The target is a DUF2835 family protein, possibly a single domain of it: MPSLSLTLNLSPETLHRLYREPVQVVHAVADDGRRVQFPVSAIRPYITRDGVKGRFELVFSDSFRLLELRRLG

The starting design is an 88-residue minibinder: GEEEEIIRKAAKMLKNNVGLYDNEEEERASAELGREIYREIKRRRKEEGLSVKEVVKIKKEKYEELLKKFPGIHGWVKTLEEILKELQ

The site on the target comprises the strand residues L4, H27, R34 through P39, L58 and F60, along with the loop residues P22, V23 and S63 through L66. The binder lies along it with a loop and a short strand, its N16, V18, G19 and Y21 making backbone hydrogen bonds to target L66, F64, Q37 and R35, respectively. Binder V18 and L20 meet hydrophobic side chains, while E24 and E27, on the second helix, form salt bridges with target R35.

No experiment stands behind these structures or outcomes; all are predictions. Each round makes replacements in the current lead, the best design so far, and is judged against it.

Can N17->M/V18->Y/D22->E be regarded as beneficial for engaging the target? No, it is predicted to be detrimental. The variant has no reliable docked structure, so its contacts are unknown. In the starting design, the binder's loop residues N17 and D22 only graze the target, whereas V18 rests against target F60 and L66. Tyrosine may be too bulky there, though the three replacements cannot be separated.

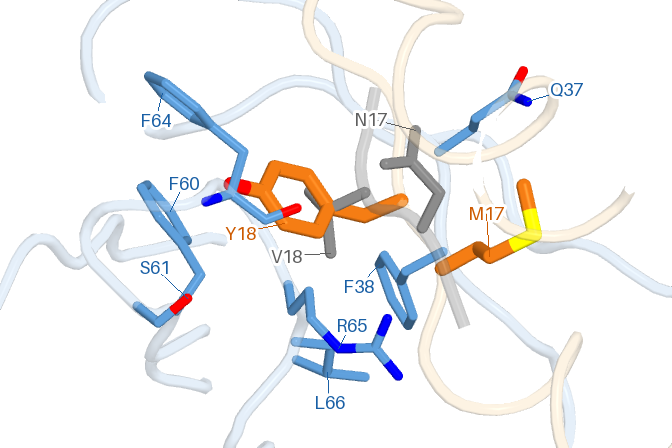
Binder V18->Y and N17->M near target Q37, F60, F64 and L66, with old side chains gray, new ones orange and target residues blue. These views use one predicted model apiece and draw its polar contacts as dashes; only those that persist from model to model count as bonds in the text.

What is the call on L20->V/R45->P: keep, cut or indifferent? Keep; predicted binding improves, and this becomes the current lead. On the binder's strand, L20 lies against target R34 and F64, while V20 retains R34 and trades F64 for L4 and F60. Valine favors strands and may sit more neatly in this hydrophobic patch. Binder position 45, in the second helix, has no lasting contact either way, and binder T79 loses its hydrogen bond to the backbone of target S63. Valine is the likelier contributor, but it is not tested alone.

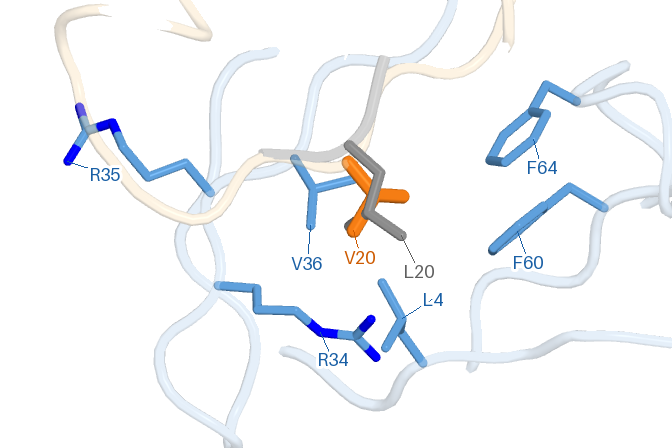
Binder L20->V among target L4, R34, F60 and F64.

After G19->H, does the binder attach better than before? No, it is predicted to attach less well. Histidine preserves this strand position's backbone hydrogen bond to target Q37 and adds side-chain packing there, while binder Y21 stops packing against Q37. These small shifts do not clearly explain the drop.

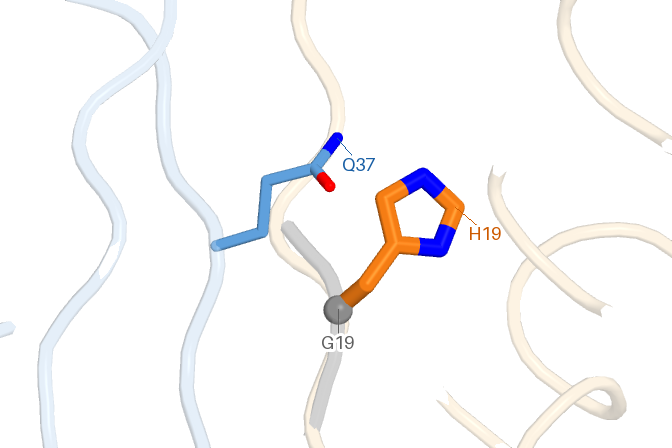
Binder G19->H beside target Q37.

Would the Y21->R/N23->T/E27->I variant bind better or worse than the current lead? Far worse, by prediction, with no dependable placement on the target. In the lead, binder Y21 lies against target R35 and Q37, N23 merely brushes R35, and E27 both forms a salt bridge with R35 and hydrogen-bonds to target H27. The replacements remove a negative charge and add a positive one beside the target's arginine, a plausible cause of the loss.

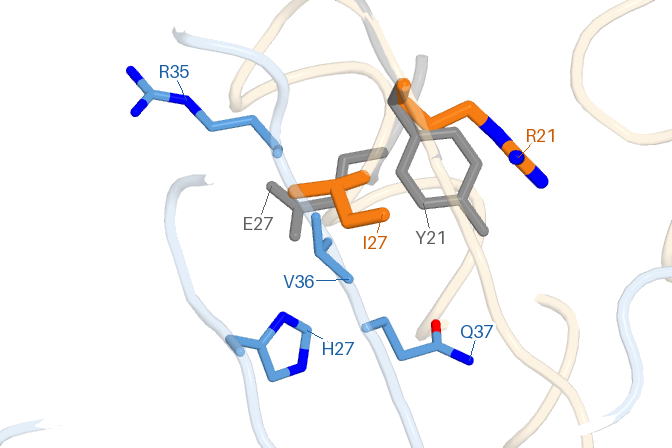
Binder E27->I and Y21->R near target H27, R35 and Q37.

Is V18->W/V20->E/E24->Q beneficial for engagement? No, it is predicted to be strongly detrimental, and the model cannot settle on a bound arrangement. The binder's two valines normally cover target L4, F60 and L66, and its E24 leans on target R35. Tryptophan could crowd that hydrophobic surface, and glutamate would bring a charge into it, but neither can be blamed individually.

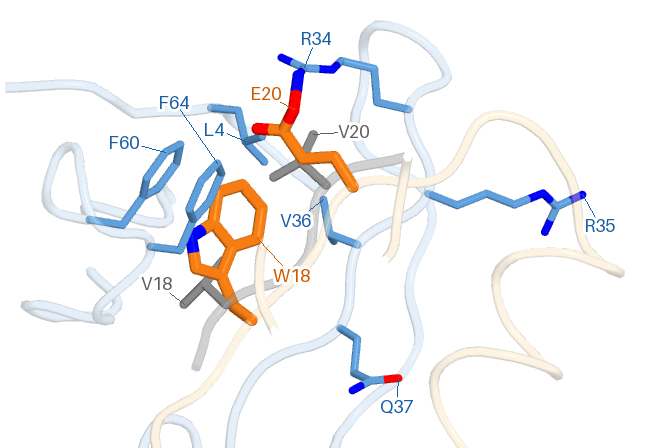
Binder V18->W and V20->E near target L4, R34, F60 and F64.

Keep, cut or indifferent for E27->D? Cut; modelled binding worsens, and the docking becomes uncertain. From the binder's second helix, glutamate reaches both target H27 and R35. Aspartate has the same charge but is one methylene shorter and less comfortable in a helix. Since this replacement stands alone, it suggests that charge is not enough and that reach probably matters too.

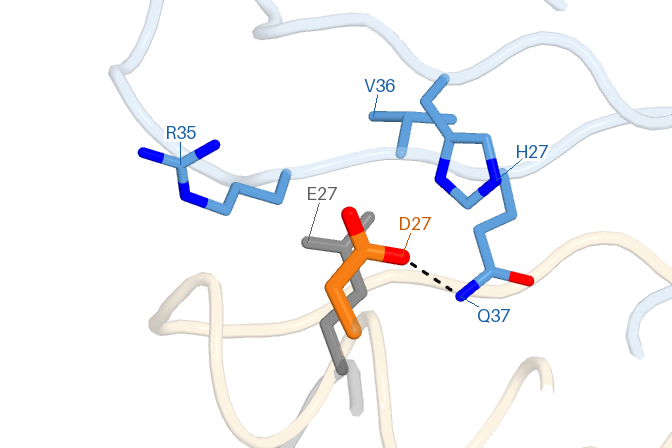
Binder E27->D near target H27 and R35.

Does N16->Y/E24->Y/E82->R make the binder attach better? No, it is expected to attach about as before. Binder Y16 retains the backbone bond to target L66 but loses the asparagine's packing on R65 and L66, and Y24 leans on target R35 as the glutamate does. On the fourth helix, E82 in the lead hydrogen-bonds to target S63 and forms a salt bridge with R65. R82 still bonds to S63 and gains a bond to its backbone, but packs against R65 with like charges close together. These positions may be tolerant, or gains and losses may cancel.

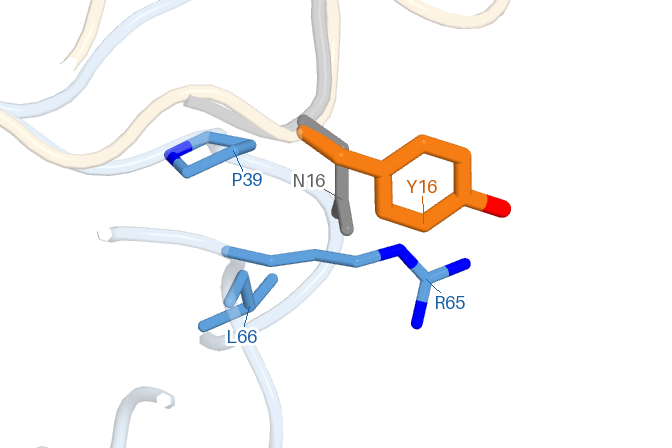
Binder N16->Y near target P39, R65 and L66.

Is the D22->E variant a better or worse binder than the current lead? Neither; the prediction is about the same, and the lead stays. Both acids only skim target R34 from their loop on the binder. This also makes D22->E an unlikely cause of the loss in the first round.

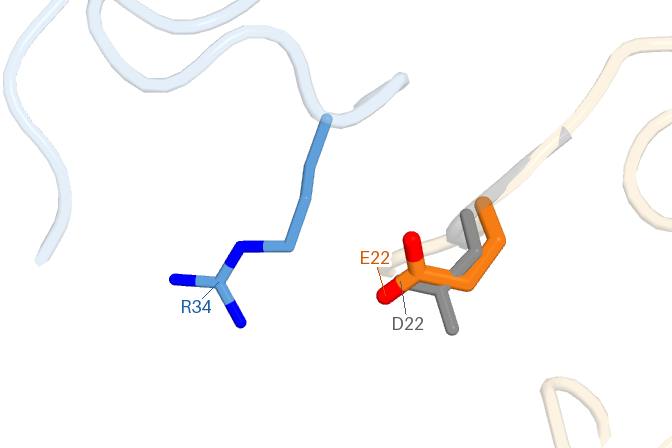
Binder D22->E beside target R34.

Can N17->Q/V18->W/V20->Y count as beneficial? No, predicted binding is far worse, and no trustworthy complex emerges. Binder N17 has only glancing contacts, but V18 and V20 both rest against target F60, so the variant puts two large rings where compact side chains fit. Every variant with an aromatic residue at 18 has lost its clear placement, which points to limited room, although each carries other replacements.

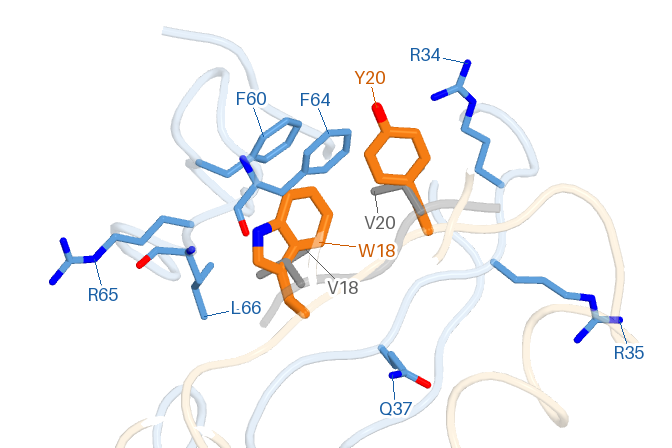
Binder V18->W and V20->Y near target R34, F60, F64 and L66.

What is the call on Y21->F/D22->E/E82->K? Indifferent; computed binding is flat. Binder F21 reproduces the tyrosine's backbone bond to target R35 and its packing on R35 and Q37, so the hydroxyl seems dispensable here. Binder E22 now rests on target R34, and E27 gains a hydrogen bond to target Q37 involving the backbone. Binder K82 packs against target R65, giving up the salt bridge and the bond to S63. Both positive residues tried at 82 come without a net loss, suggesting that this bridge matters little.

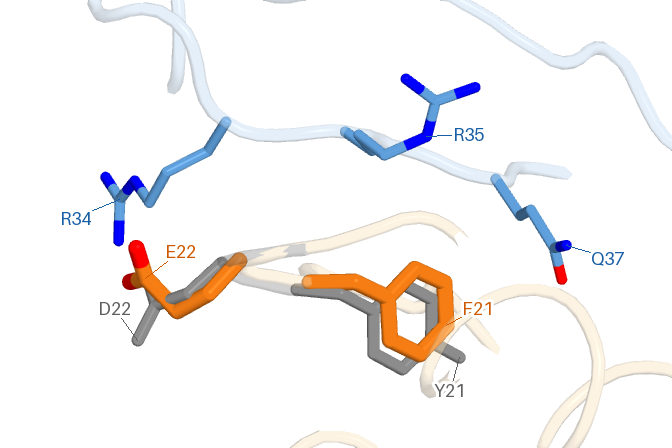
Binder Y21->F and D22->E near target R34, R35 and Q37.

With V20->I/N23->Q/E27->Y, does the binder attach better? No, it attaches less well in the model. Binder I20 keeps the valine's contacts and adds target V36 and F64, while Q23 drifts out of touch with the target. Binder Y27 still hydrogen-bonds to target H27 and packs on target R35, but cannot form the salt bridge. Elsewhere, the binder's own R35 gains a bridge to target E21. The added contacts do not yield a better design, and the missing charge at binder position 27 is a reasonable suspect.

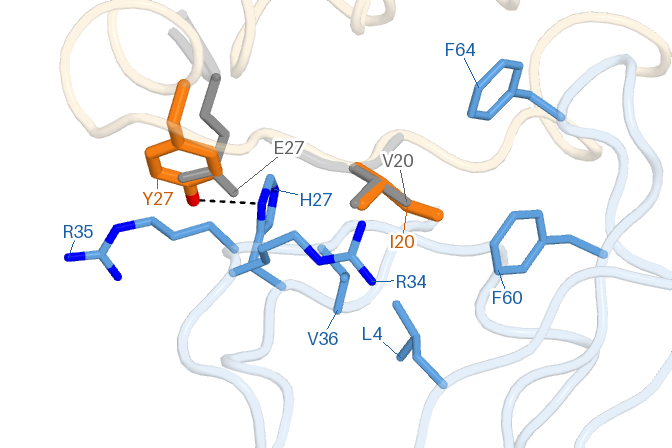
Binder V20->I and E27->Y near target L4, H27, R35, V36, F60 and F64.

Would E27->Q/K78->R bind better or worse than the current lead? Worse; predicted binding drops. Glutamine matches the length of binder E27 and keeps its bond to target H27 and packing on R35, but loses the salt bridge. Binder K78 hardly reaches target S63, whereas R78 packs against it and bonds to the backbone of target D62. Binder Y21 also loses its packing on target Q37. Although the effects are mixed together, the results at binder position 27 all fit a need for both length and negative charge.

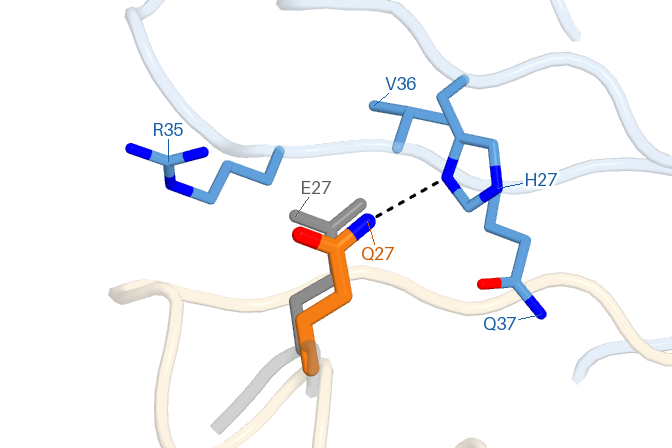
Binder E27->Q near target H27 and R35.

Is G19->Q beneficial for engaging the target? Yes, it is predicted to be highly beneficial, and it becomes the current lead. The backbone bond to target Q37 persists, and binder K78 now packs against target F64. Binder Y21 loses its packing on Q37, just as with histidine, so that loss cannot account for the opposite outcomes. Glutamine may steady the strand relative to flexible glycine while fitting more easily than a rigid histidine ring, but the contacts alone do not explain so large a gain.

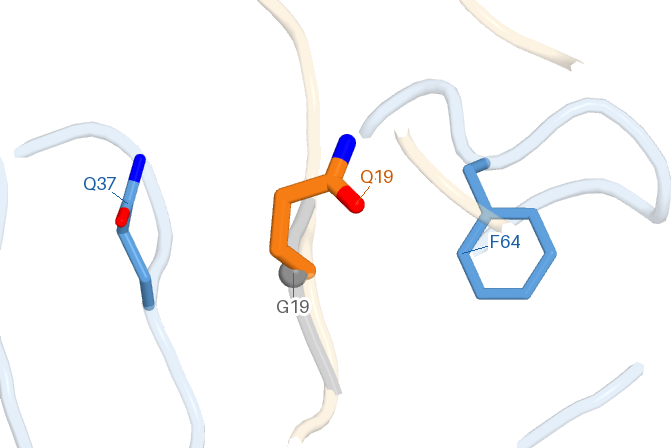
Binder G19->Q near target Q37 and F64.

Keep, cut or indifferent for S30->G/V55->I/K57->E? Keep; modelled binding improves, and all three replacements enter the current lead. Binder position 30, in the second helix, goes from no lasting contact to a faint one with target Q37, while 55 and 57, in the third helix, make no steady contact before or after. Elsewhere, binder V18 gains packing on target L58, and binder E27 on target H27. The binder may be settling more closely onto the site, but no single replacement can be credited.

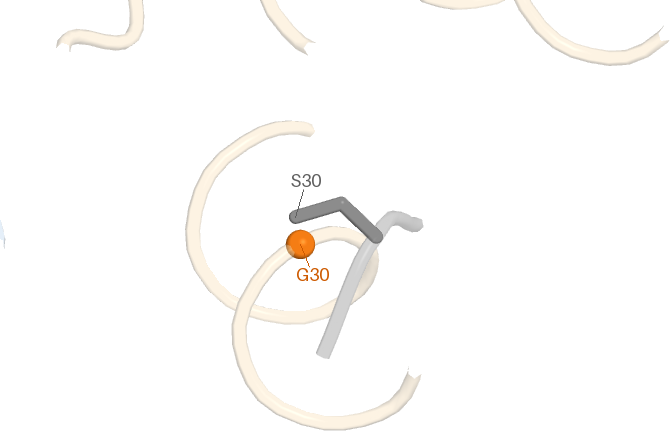
Binder S30->G, with no target residue close enough to be drawn.

After N23->Q, does the binder attach better? No, the prediction is about as before, so the lead is unchanged. Either amide only brushes target R35 from this binder loop, and the extra length finds no new partner.

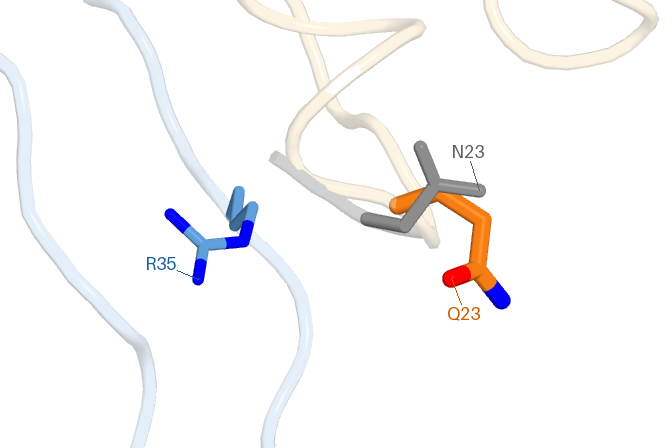
Binder N23->Q beside target R35.

Does the N23->D/A29->I variant bind better or worse than the current lead? Neither; expected binding is about the same, and it is not carried forward. Binder D23 grazes target R35 without forming a salt bridge, and position 29, in the second helix, has no steady contact as alanine or isoleucine. An acid near this arginine apparently needs the right placement to help.

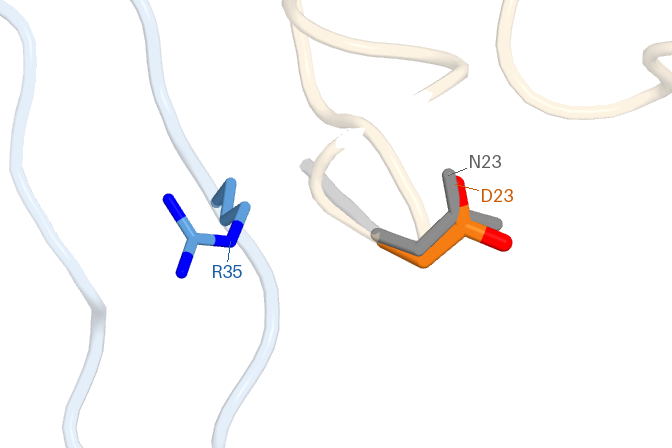
Binder N23->D beside target R35.

The best design overall carries G19->Q/L20->V/S30->G/R45->P/V55->I/K57->E. It has a confidently modelled interface and is predicted to bind far better than the start: GEEEEIIRKAAKMLKNNVQVYDNEEEERAGAELGREIYREIKRRPKEEGLSVKEIVEIKKEKYEELLKKFPGIHGWVKTLEEILKELQ

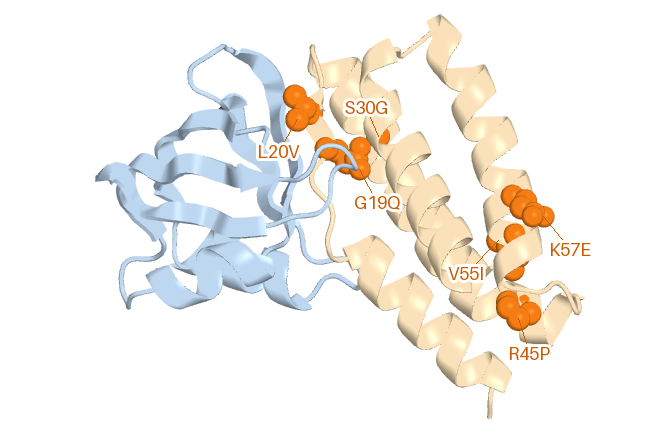
The whole final complex, with the target pale blue, the binder pale orange and side chains that differ from the start as orange spheres.

For this target, the predictions favor a binder whose positions 16, 18, 19 and 21 make backbone hydrogen bonds to target L66, F64, Q37 and R35. They favor compact hydrophobic side chains at binder 18 and 20, with one valine against target L58, F60 and L66 and the other against L4, R34 and F60. At binder 19 they prefer glutamine to glycine or histidine, and at 21 they accept tyrosine or phenylalanine. At binder 27 they favor glutamate, which reaches target H27 and pairs with R35. Binder Y38 on target P22 and V23, and H74 and K78 on target F64, add supporting contacts, while binder 22, 23, 24 and 82 and the side chain at 16 appear more forgiving.

The predictions argue against histidine at binder 19 and against shortening E27. Less directly, since these replacements came in combinations, they also argue against neutralizing E27, large rings at 18 or 20, a charge at 20, and a positive residue at 21 beside the target's R35.